The target is a cyclophilin-like domain-containing protein from Microbacterium.

Target sequence: MVTLMLDSGHLEIVLSGAEKALAFRKRNVTLDRAAISRVQLTDDPWTWLRGVRSPGTFIPATLAIGTWRYAGGKDFAVIRKNRPGVVIDLEGDAEFQRLVLGTRHGEALVRALRVDAGDDPTDVVELASS

Starting nanobody, numbered sequentially rather than by an antibody scheme: EVQVVESGGGLVQPGGSLRLSCAASGFTSSWEVNSMGWYRQAPGNQHERVAIINQGGKTQYPDSVKGRFTISRDNAKNTGYLQMNSLKSEDTAVYYCATQLIDSGYILEKYWGQGTQVTVSS

In silico complex, binder last:
């Protein structure tokens, strides 16, 4: 289960060791908050996948984790089964143009983006409940 | 619909100052400005962010303008400002304002203005 950590400048998608292995990544995914161009909730994150897995793990209806590449760039996905999610679009010079994240904390993320987060990364669930 | 409009650009001598304004409008009261940023683009280059201000007033600047540029905002007017001091020829660019809007329906969208030209020349 991904954890979303927010500070004054960045949103960090914290991956477990297993998730990093399945995504073929050594590090978490970190976004510049100001580069976020759209955030929206979805009941079906699977419909937002585009392009081809490269690299990552894909098990139909069960798991999609890693990088999806297409003519316009690449996206990052963490999708599990029938969980709802959040779709984050970014400026074209970011590492990823879109993140598709299966999470029950999509509302918490949007609420946390409204508050003035401090310099220390904080879980969006904590920020949204204050 | 949503409009982001820059103003205040012009021609100025090196060492001079300009104040840019950015007004966001055309959205319902369920939306609010979350963050506001200034970007610049000289011909042949990509956008460079020169200032960002979040909802609580916290600011960030790259080293190229730190100490010379100051961003501020007036939330009641949905307007942001960029005070540019000690201008140099390398500051010549089209300056764009971008605003992140967020609403109670859990959507965030970013909008860009059309740009205002700043020319620093003796």

All structures and shifts in binding described here are computed from predicted interfaces, and none is measured.

The first variant combines I102N, I107P and K110R in CDR3, and it scores far below the starting sequence. In the starting complex, I102 rests on the target's V110 and R114, I107 grazes target V39 and V110, and K110 forms a salt bridge with target E91 and hydrogen bonds to the target backbone at A34 and S37. The variant cannot be placed reliably, so its contacts are unknown and no single change can be blamed. The start remains the parent sequence, on which the next variant is built.

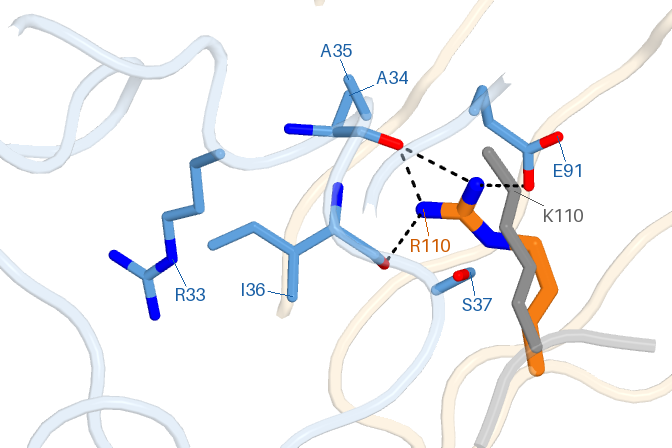
K110R is shown with the old side chain in gray, the new one in orange, and target residues including A34, S37 and E91 in blue. Each close-up shows one of several predicted models, with close polar atoms joined by dashes; the text goes by what most predictions agree on, which may be fewer bonds.

With Q55I in CDR2, computed binding goes up sharply. Glutamine only brushes the target's R114 and V115, and isoleucine does the same, so the contacts do not explain the gain. One possibility is that a nonpolar side chain is easier to shield from water at this edge than an amide with no partner. Q55I becomes part of the parent sequence.

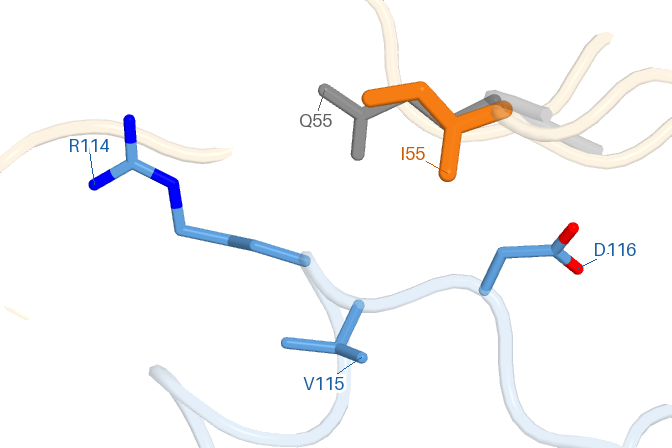
Q55I is drawn beside target residues R114, V115 and D116.

Pairing E32S in CDR1 with Y106W in CDR3 makes predicted affinity fall steeply. In the parent, E32 forms a salt bridge with the target's R114, while Y106 lies against target L41, E107, V110 and R111 and hydrogen bonds to that last arginine. No trustworthy pose emerges for the variant. Serine cannot supply the charge, and tryptophan may be too large for the tyrosine's site, but either or both could be responsible. Neither is kept.

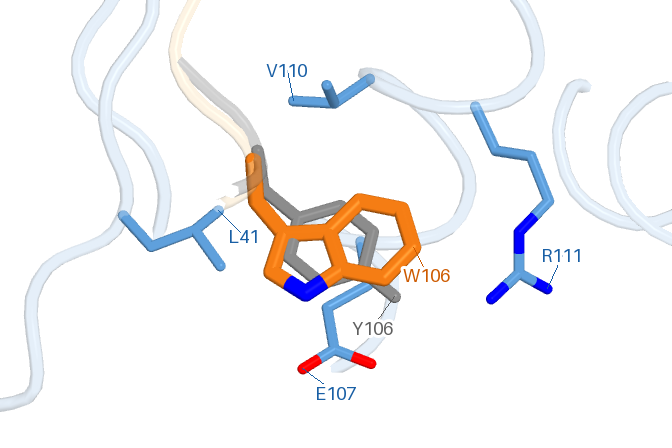
Y106W appears with the target's L41, E107, V110 and R111.

N34D, in CDR1, scores about level with the parent sequence. The asparagine hydrogen bonds to the backbone of target L113, whereas the aspartate sits against target R114 and forms a salt bridge with it. The nanobody shifts, bringing its Q60 onto target D116, its I107 onto target R38, and its Q100 into a hydrogen bond with the backbone of target L113. In exchange, binder E32 loses its salt bridge to R114, binder R49 loses its bridge to target D32, and binder I52 leaves target A34. Gains and losses appear to cancel, and the parent keeps N34.

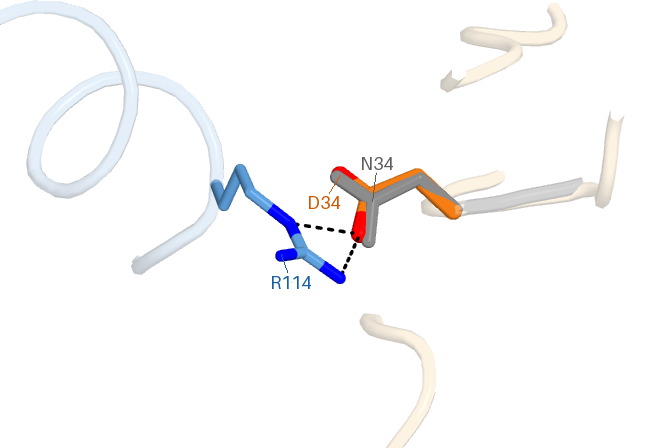
N34D is shown near target R114, with the old binder laid onto the new pose.

E32G lowers computed binding. The glutamate's salt bridge to target R114 disappears, and glycine makes no lasting contact in its place. Since this change comes alone, it suggests that an acid facing that helical arginine is useful, although glycine may also loosen CDR1. E32 stays.

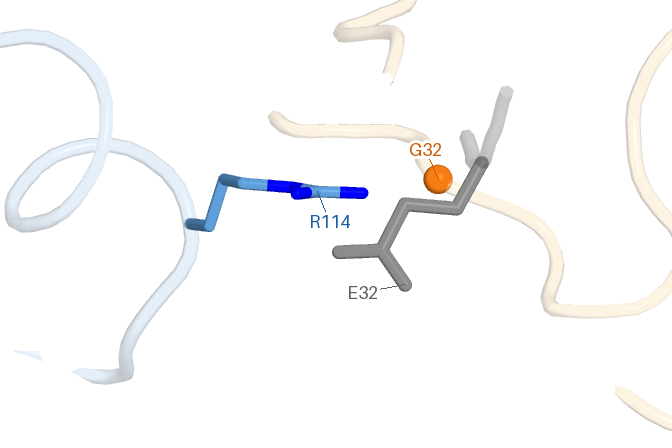
E32G is drawn with the target's R114.

The next variant carries K58S in CDR2 with Q100L and E109I in CDR3, and it scores far below the parent. K58 only skims the target's S8, G118 and D119 in the parent model, and serine has no stable contact. Q100 hydrogen bonds to the target backbone at R33 and I36, which a leucine side chain cannot do. Isoleucine at 109 still lies against target R38 but gives up the salt bridge. The pose also moves, separating binder I52 from target A34 and costing binder Y106 its packing with target V110 and its hydrogen bond to target R111. Lost polar interactions are a plausible cause, though the changes cannot be judged separately, and all are dropped.

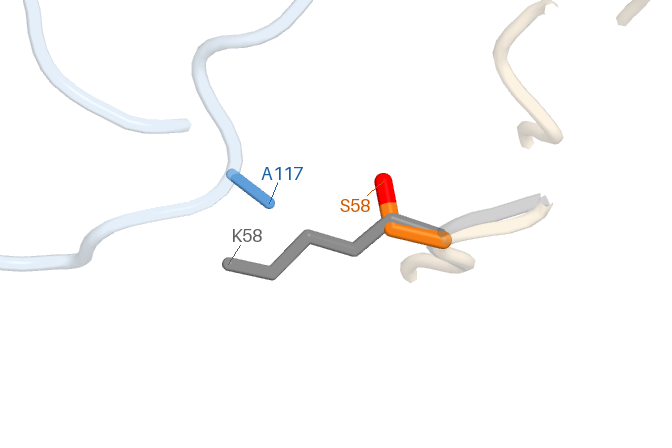
K58S is shown near target A117, with the old binder superimposed on the new pose.

Predicted affinity falls with Y106K. The tyrosine ring covers a patch formed by L41 on a target strand and E107, V110 and R111 on a target helix, while lysine makes only glancing contact there. Nearby, binder L108 trades its contact with target I36 for one with L113. A thin, flexible chain seems a poor substitute for a broad ring on this surface, and the parent retains Y106.

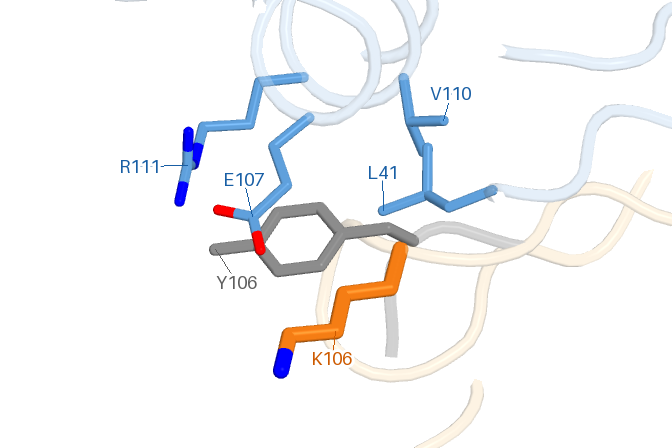
Y106K is seen against target residues L41, E107, V110 and R111.

Together, Q60T in CDR2 and D103S and G105N in CDR3 score above the parent sequence. The old residues are peripheral: Q60 lightly touches the target's S8 and G9, D103 grazes target R114, and G105 has no persistent partner. None of the replacements holds a contact with the target, so the interface offers no direct explanation. An effect on loop conformation is possible, but it cannot be assigned to any one change. All three join Q55I in the parent.

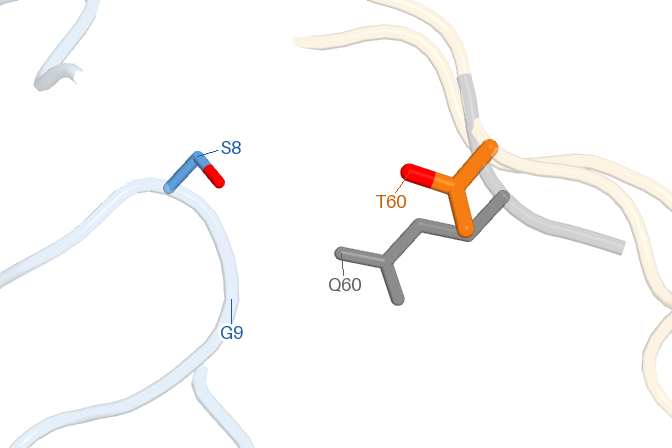
Q60T is drawn next to the target's S8 and G9.

Computed binding goes down heavily when I55W, Y106R and L108S are combined. In the parent, I55 just reaches target R114, and Y106 covers its patch between strand and helix. L108 nestles against target I36, R38 and V39, and its main chain hydrogen bonds to that of V39, as neighboring strands do in a sheet. The variant has no dependable pose. Stripping nonpolar surface from CDR3 could account for that, although the tryptophan may contribute too. The parent is unchanged.

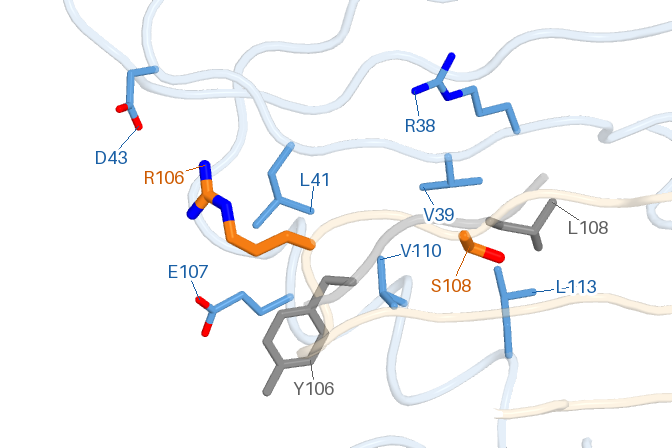
Y106R and L108S are shown among target residues including R38, V39, L41, E107 and V110.

A variant with E32Y, G56Q and L108T, one change in each CDR, scores far below the parent. It removes the acid that pairs with target R114, adds a side chain where glycine sits close to target D116, and puts a shorter, more polar residue where leucine meets target I36, R38 and V39. Each could be costly, but the modelled complex is too uncertain to show what the new residues do. None is carried forward.

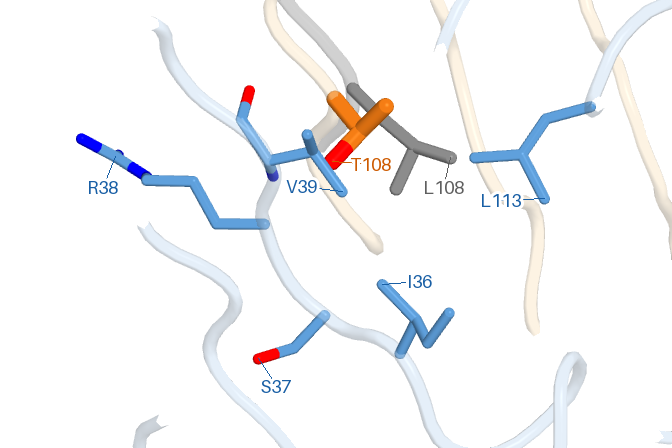
L108T is shown with target I36, R38, V39 and L113, the variant laid onto the earlier design's pose.

T28S in CDR1, with Q100E and I107T in CDR3, leaves predicted affinity essentially unchanged. Position 28 has no steady contact either way, and position 107 stays at the fringe near target V39. Glutamate at 100 replaces the hydrogen bonds to the backbone of target R33 and I36 with a salt bridge to R33. Elsewhere, binder N34 gains contact with target R114, and binder N54 and K58 engage target D116. K58 lets go of target S8 and D119, and binder I52 leaves target A34. This looks like an even exchange, and the parent sequence stands.

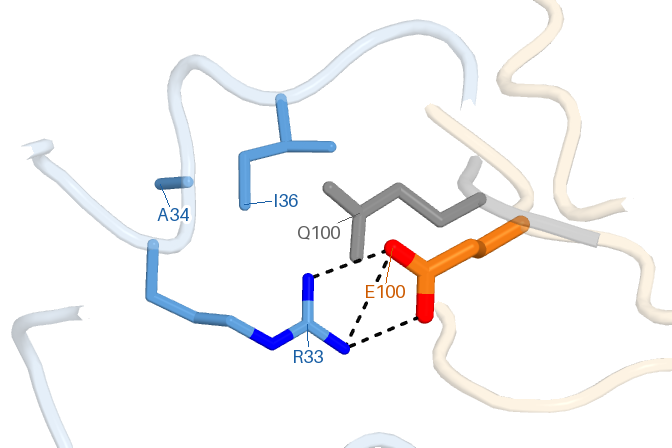
Q100E appears alongside the target's R33, A34 and I36.

L108Y on its own brings a large fall in predicted affinity. Tyrosine keeps the leucine's contacts with target I36, R38 and V39, preserves the main-chain pairing, and also reaches target L113. Binder K58 gains contact with target D116, and binder Y106 a hydrogen bond to target E107. The visible cost is the hydrogen bond from binder Q100 to the backbone of target R33, which seems small for such a drop. The larger ring may crowd the site or bury its hydroxyl unfavorably, so added contacts need not mean a better fit. Leucine is retained.

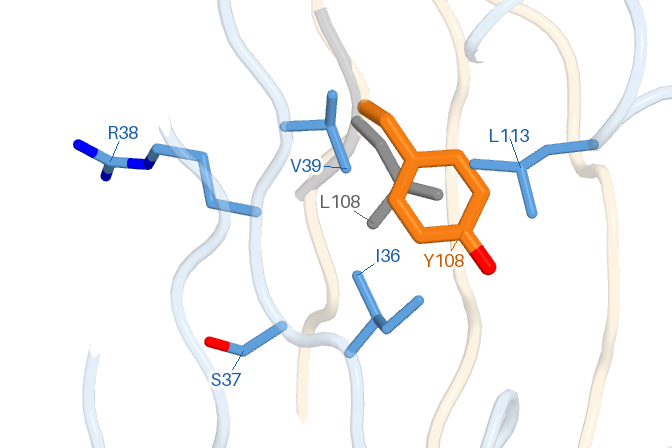
L108Y is drawn with target residues I36, S37, R38, V39 and L113.

The I55Y variant scores below the parent. Tyrosine settles against target R114, which isoleucine hardly touches, yet the closer contact brings no benefit. Both glutamine and tyrosine score below isoleucine here, so the position may prefer a compact, nonpolar side chain, for reasons the contacts do not reveal. I55 stays.

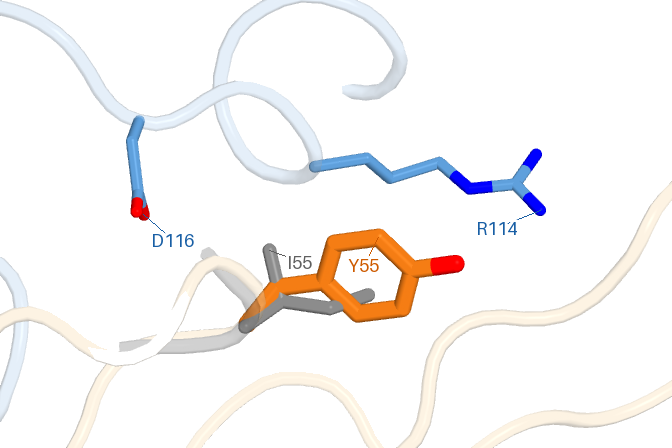
I55Y is shown near the target's R114 and D116.

With G56K in CDR2 and L108W in CDR3, computed binding drops a long way. The parent's G56 lies at the margin by target D116, and its L108 fits against target I36, R38 and V39. No reliable placement is found for the variant. Trouble with a bulky tryptophan would agree with the L108Y result, but the lysine's part is not isolated. Both changes are discarded.

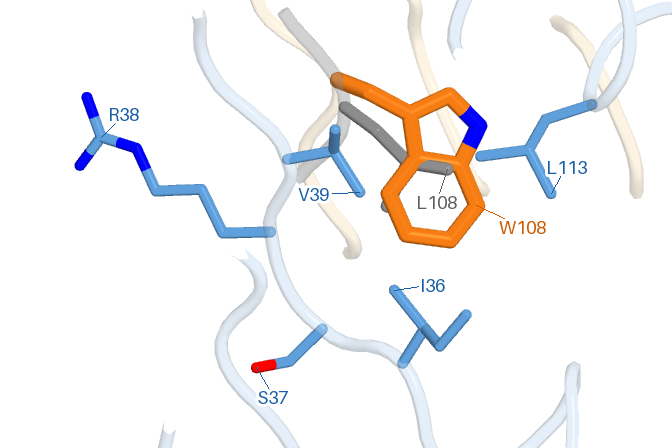
L108W is seen with target I36, S37, R38, V39 and L113.

K110R, now made alone, scores far below the parent sequence. Arginine preserves the lysine's hydrogen bonds to the target backbone at A34 and S37, its packing with S37 and its salt bridge to target E91, and it adds contact with target A35. Binder N54 gains a hydrogen bond to target D116, while the framework residue W112 comes away from E91. The contacts explain little of so large a loss, though the wider guanidinium group may fit poorly around E91. This change could also have been enough to sink the first variant. Lysine is kept.

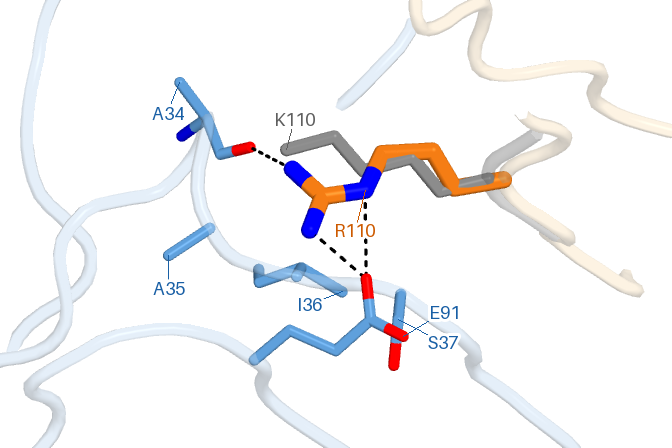
K110R is drawn among the target's A34, A35, I36, S37 and E91.

Predicted affinity falls sharply with Q100M. Methionine is close to glutamine in size but lacks the amide that can hydrogen bond to the backbone of target R33 and I36, and it merely brushes I36. Binder N34 also loses its hydrogen bond to target L113, and binder I52 and K58 part from target A34 and S8, respectively. New contacts with target D116 and Q40 evidently do not compensate. Since the variant containing glutamate here holds level, polarity probably matters more than filling the space. The parent keeps Q100.

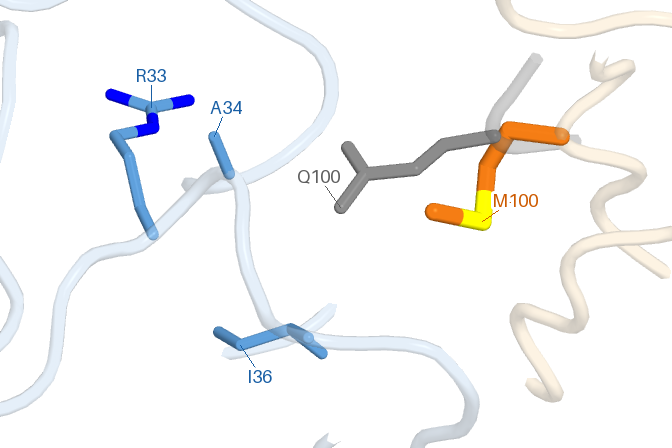
Q100M is shown beside target residues R33, A34 and I36.

For Y106R alone, computed binding goes down. Arginine still lies against the target's L41 and E107 and forms a salt bridge with E107, but it no longer covers target V110 and R111. Taken with Y106K, this suggests that a positive charge near E107 is worth less than the ring's broad contact with the helix. Tyrosine remains.

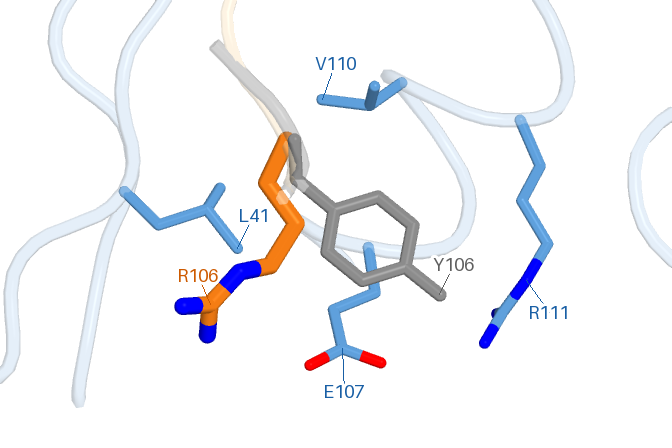
Y106R appears with target L41, E107, V110 and R111.

Combining T28S in CDR1 with I52Y in CDR2 raises predicted affinity. Neither threonine nor serine at 28 makes a lasting contact with the target. Tyrosine at 52 rests on target A34, as isoleucine does, and the framework residue R49 now leans on that alanine as well. A snugger enclosure of A34 is a reasonable interpretation, although I52Y is not tested alone and T28S may contribute indirectly. Both changes are carried forward.

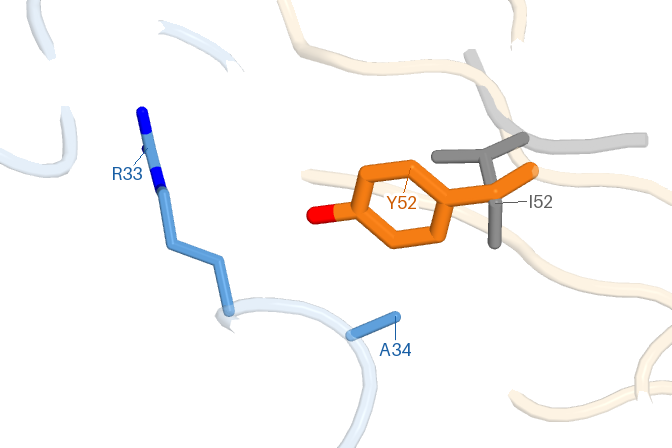
I52Y is drawn next to the target's R33 and A34.

The best design overall carries T28S, I52Y, Q55I, Q60T, D103S and G105N, and its computed binding is far above that of the starting nanobody.

Final sequence: EVQVVESGGGLVQPGGSLRLSCAASGFSSSWEVNSMGWYRQAPGNQHERVAYINIGGKTTYPDSVKGRFTISRDNAKNTGYLQMNSLKSEDTAVYYCATQLISSNYILEKYWGQGTQVTVSS

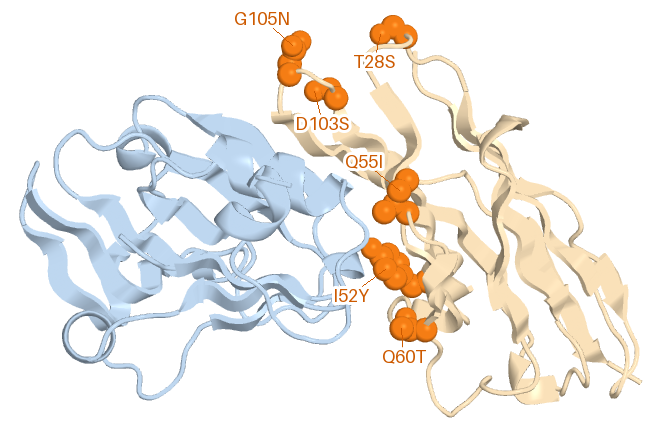
The whole final complex is shown with the target in pale blue, the binder in pale orange, and side chains that differ from the start as orange spheres.

For this target, the predictions favor a CDR3 that pairs with the target strand from S37 to V39 and covers the neighboring helix. On the binder, that means leucine at 108 against target V39, tyrosine at 106 across target L41, E107, V110 and R111, and lysine at 110 paired with target E91. Position 100 favors a polar side chain, with glutamine reaching the target backbone at R33 and I36. Binder I102 against target L113 and R114, and binder E109 paired with target R38, complete this surface, although neither is tested alone.

Around that core, the predictions favor an acid at binder position 32 facing target R114 and a compact nonpolar residue at 55, where isoleucine meets target D116 in the final model. Tyrosine at 52 over target A34 is favored in company with T28S, as are Q60T, D103S and G105N as a group. The final model also has salt bridges from binder R49 to target D32 and from binder K58 to target D119.

The changes to avoid, by these predictions, are an aromatic ring at binder position 108 or 55, a basic residue at 106, a nonpolar residue at 100, loss of the acid at 32, and even the conservative swap to arginine at 110. The computed gains come from keeping the CDR3 anchors intact and adjusting the residues around them.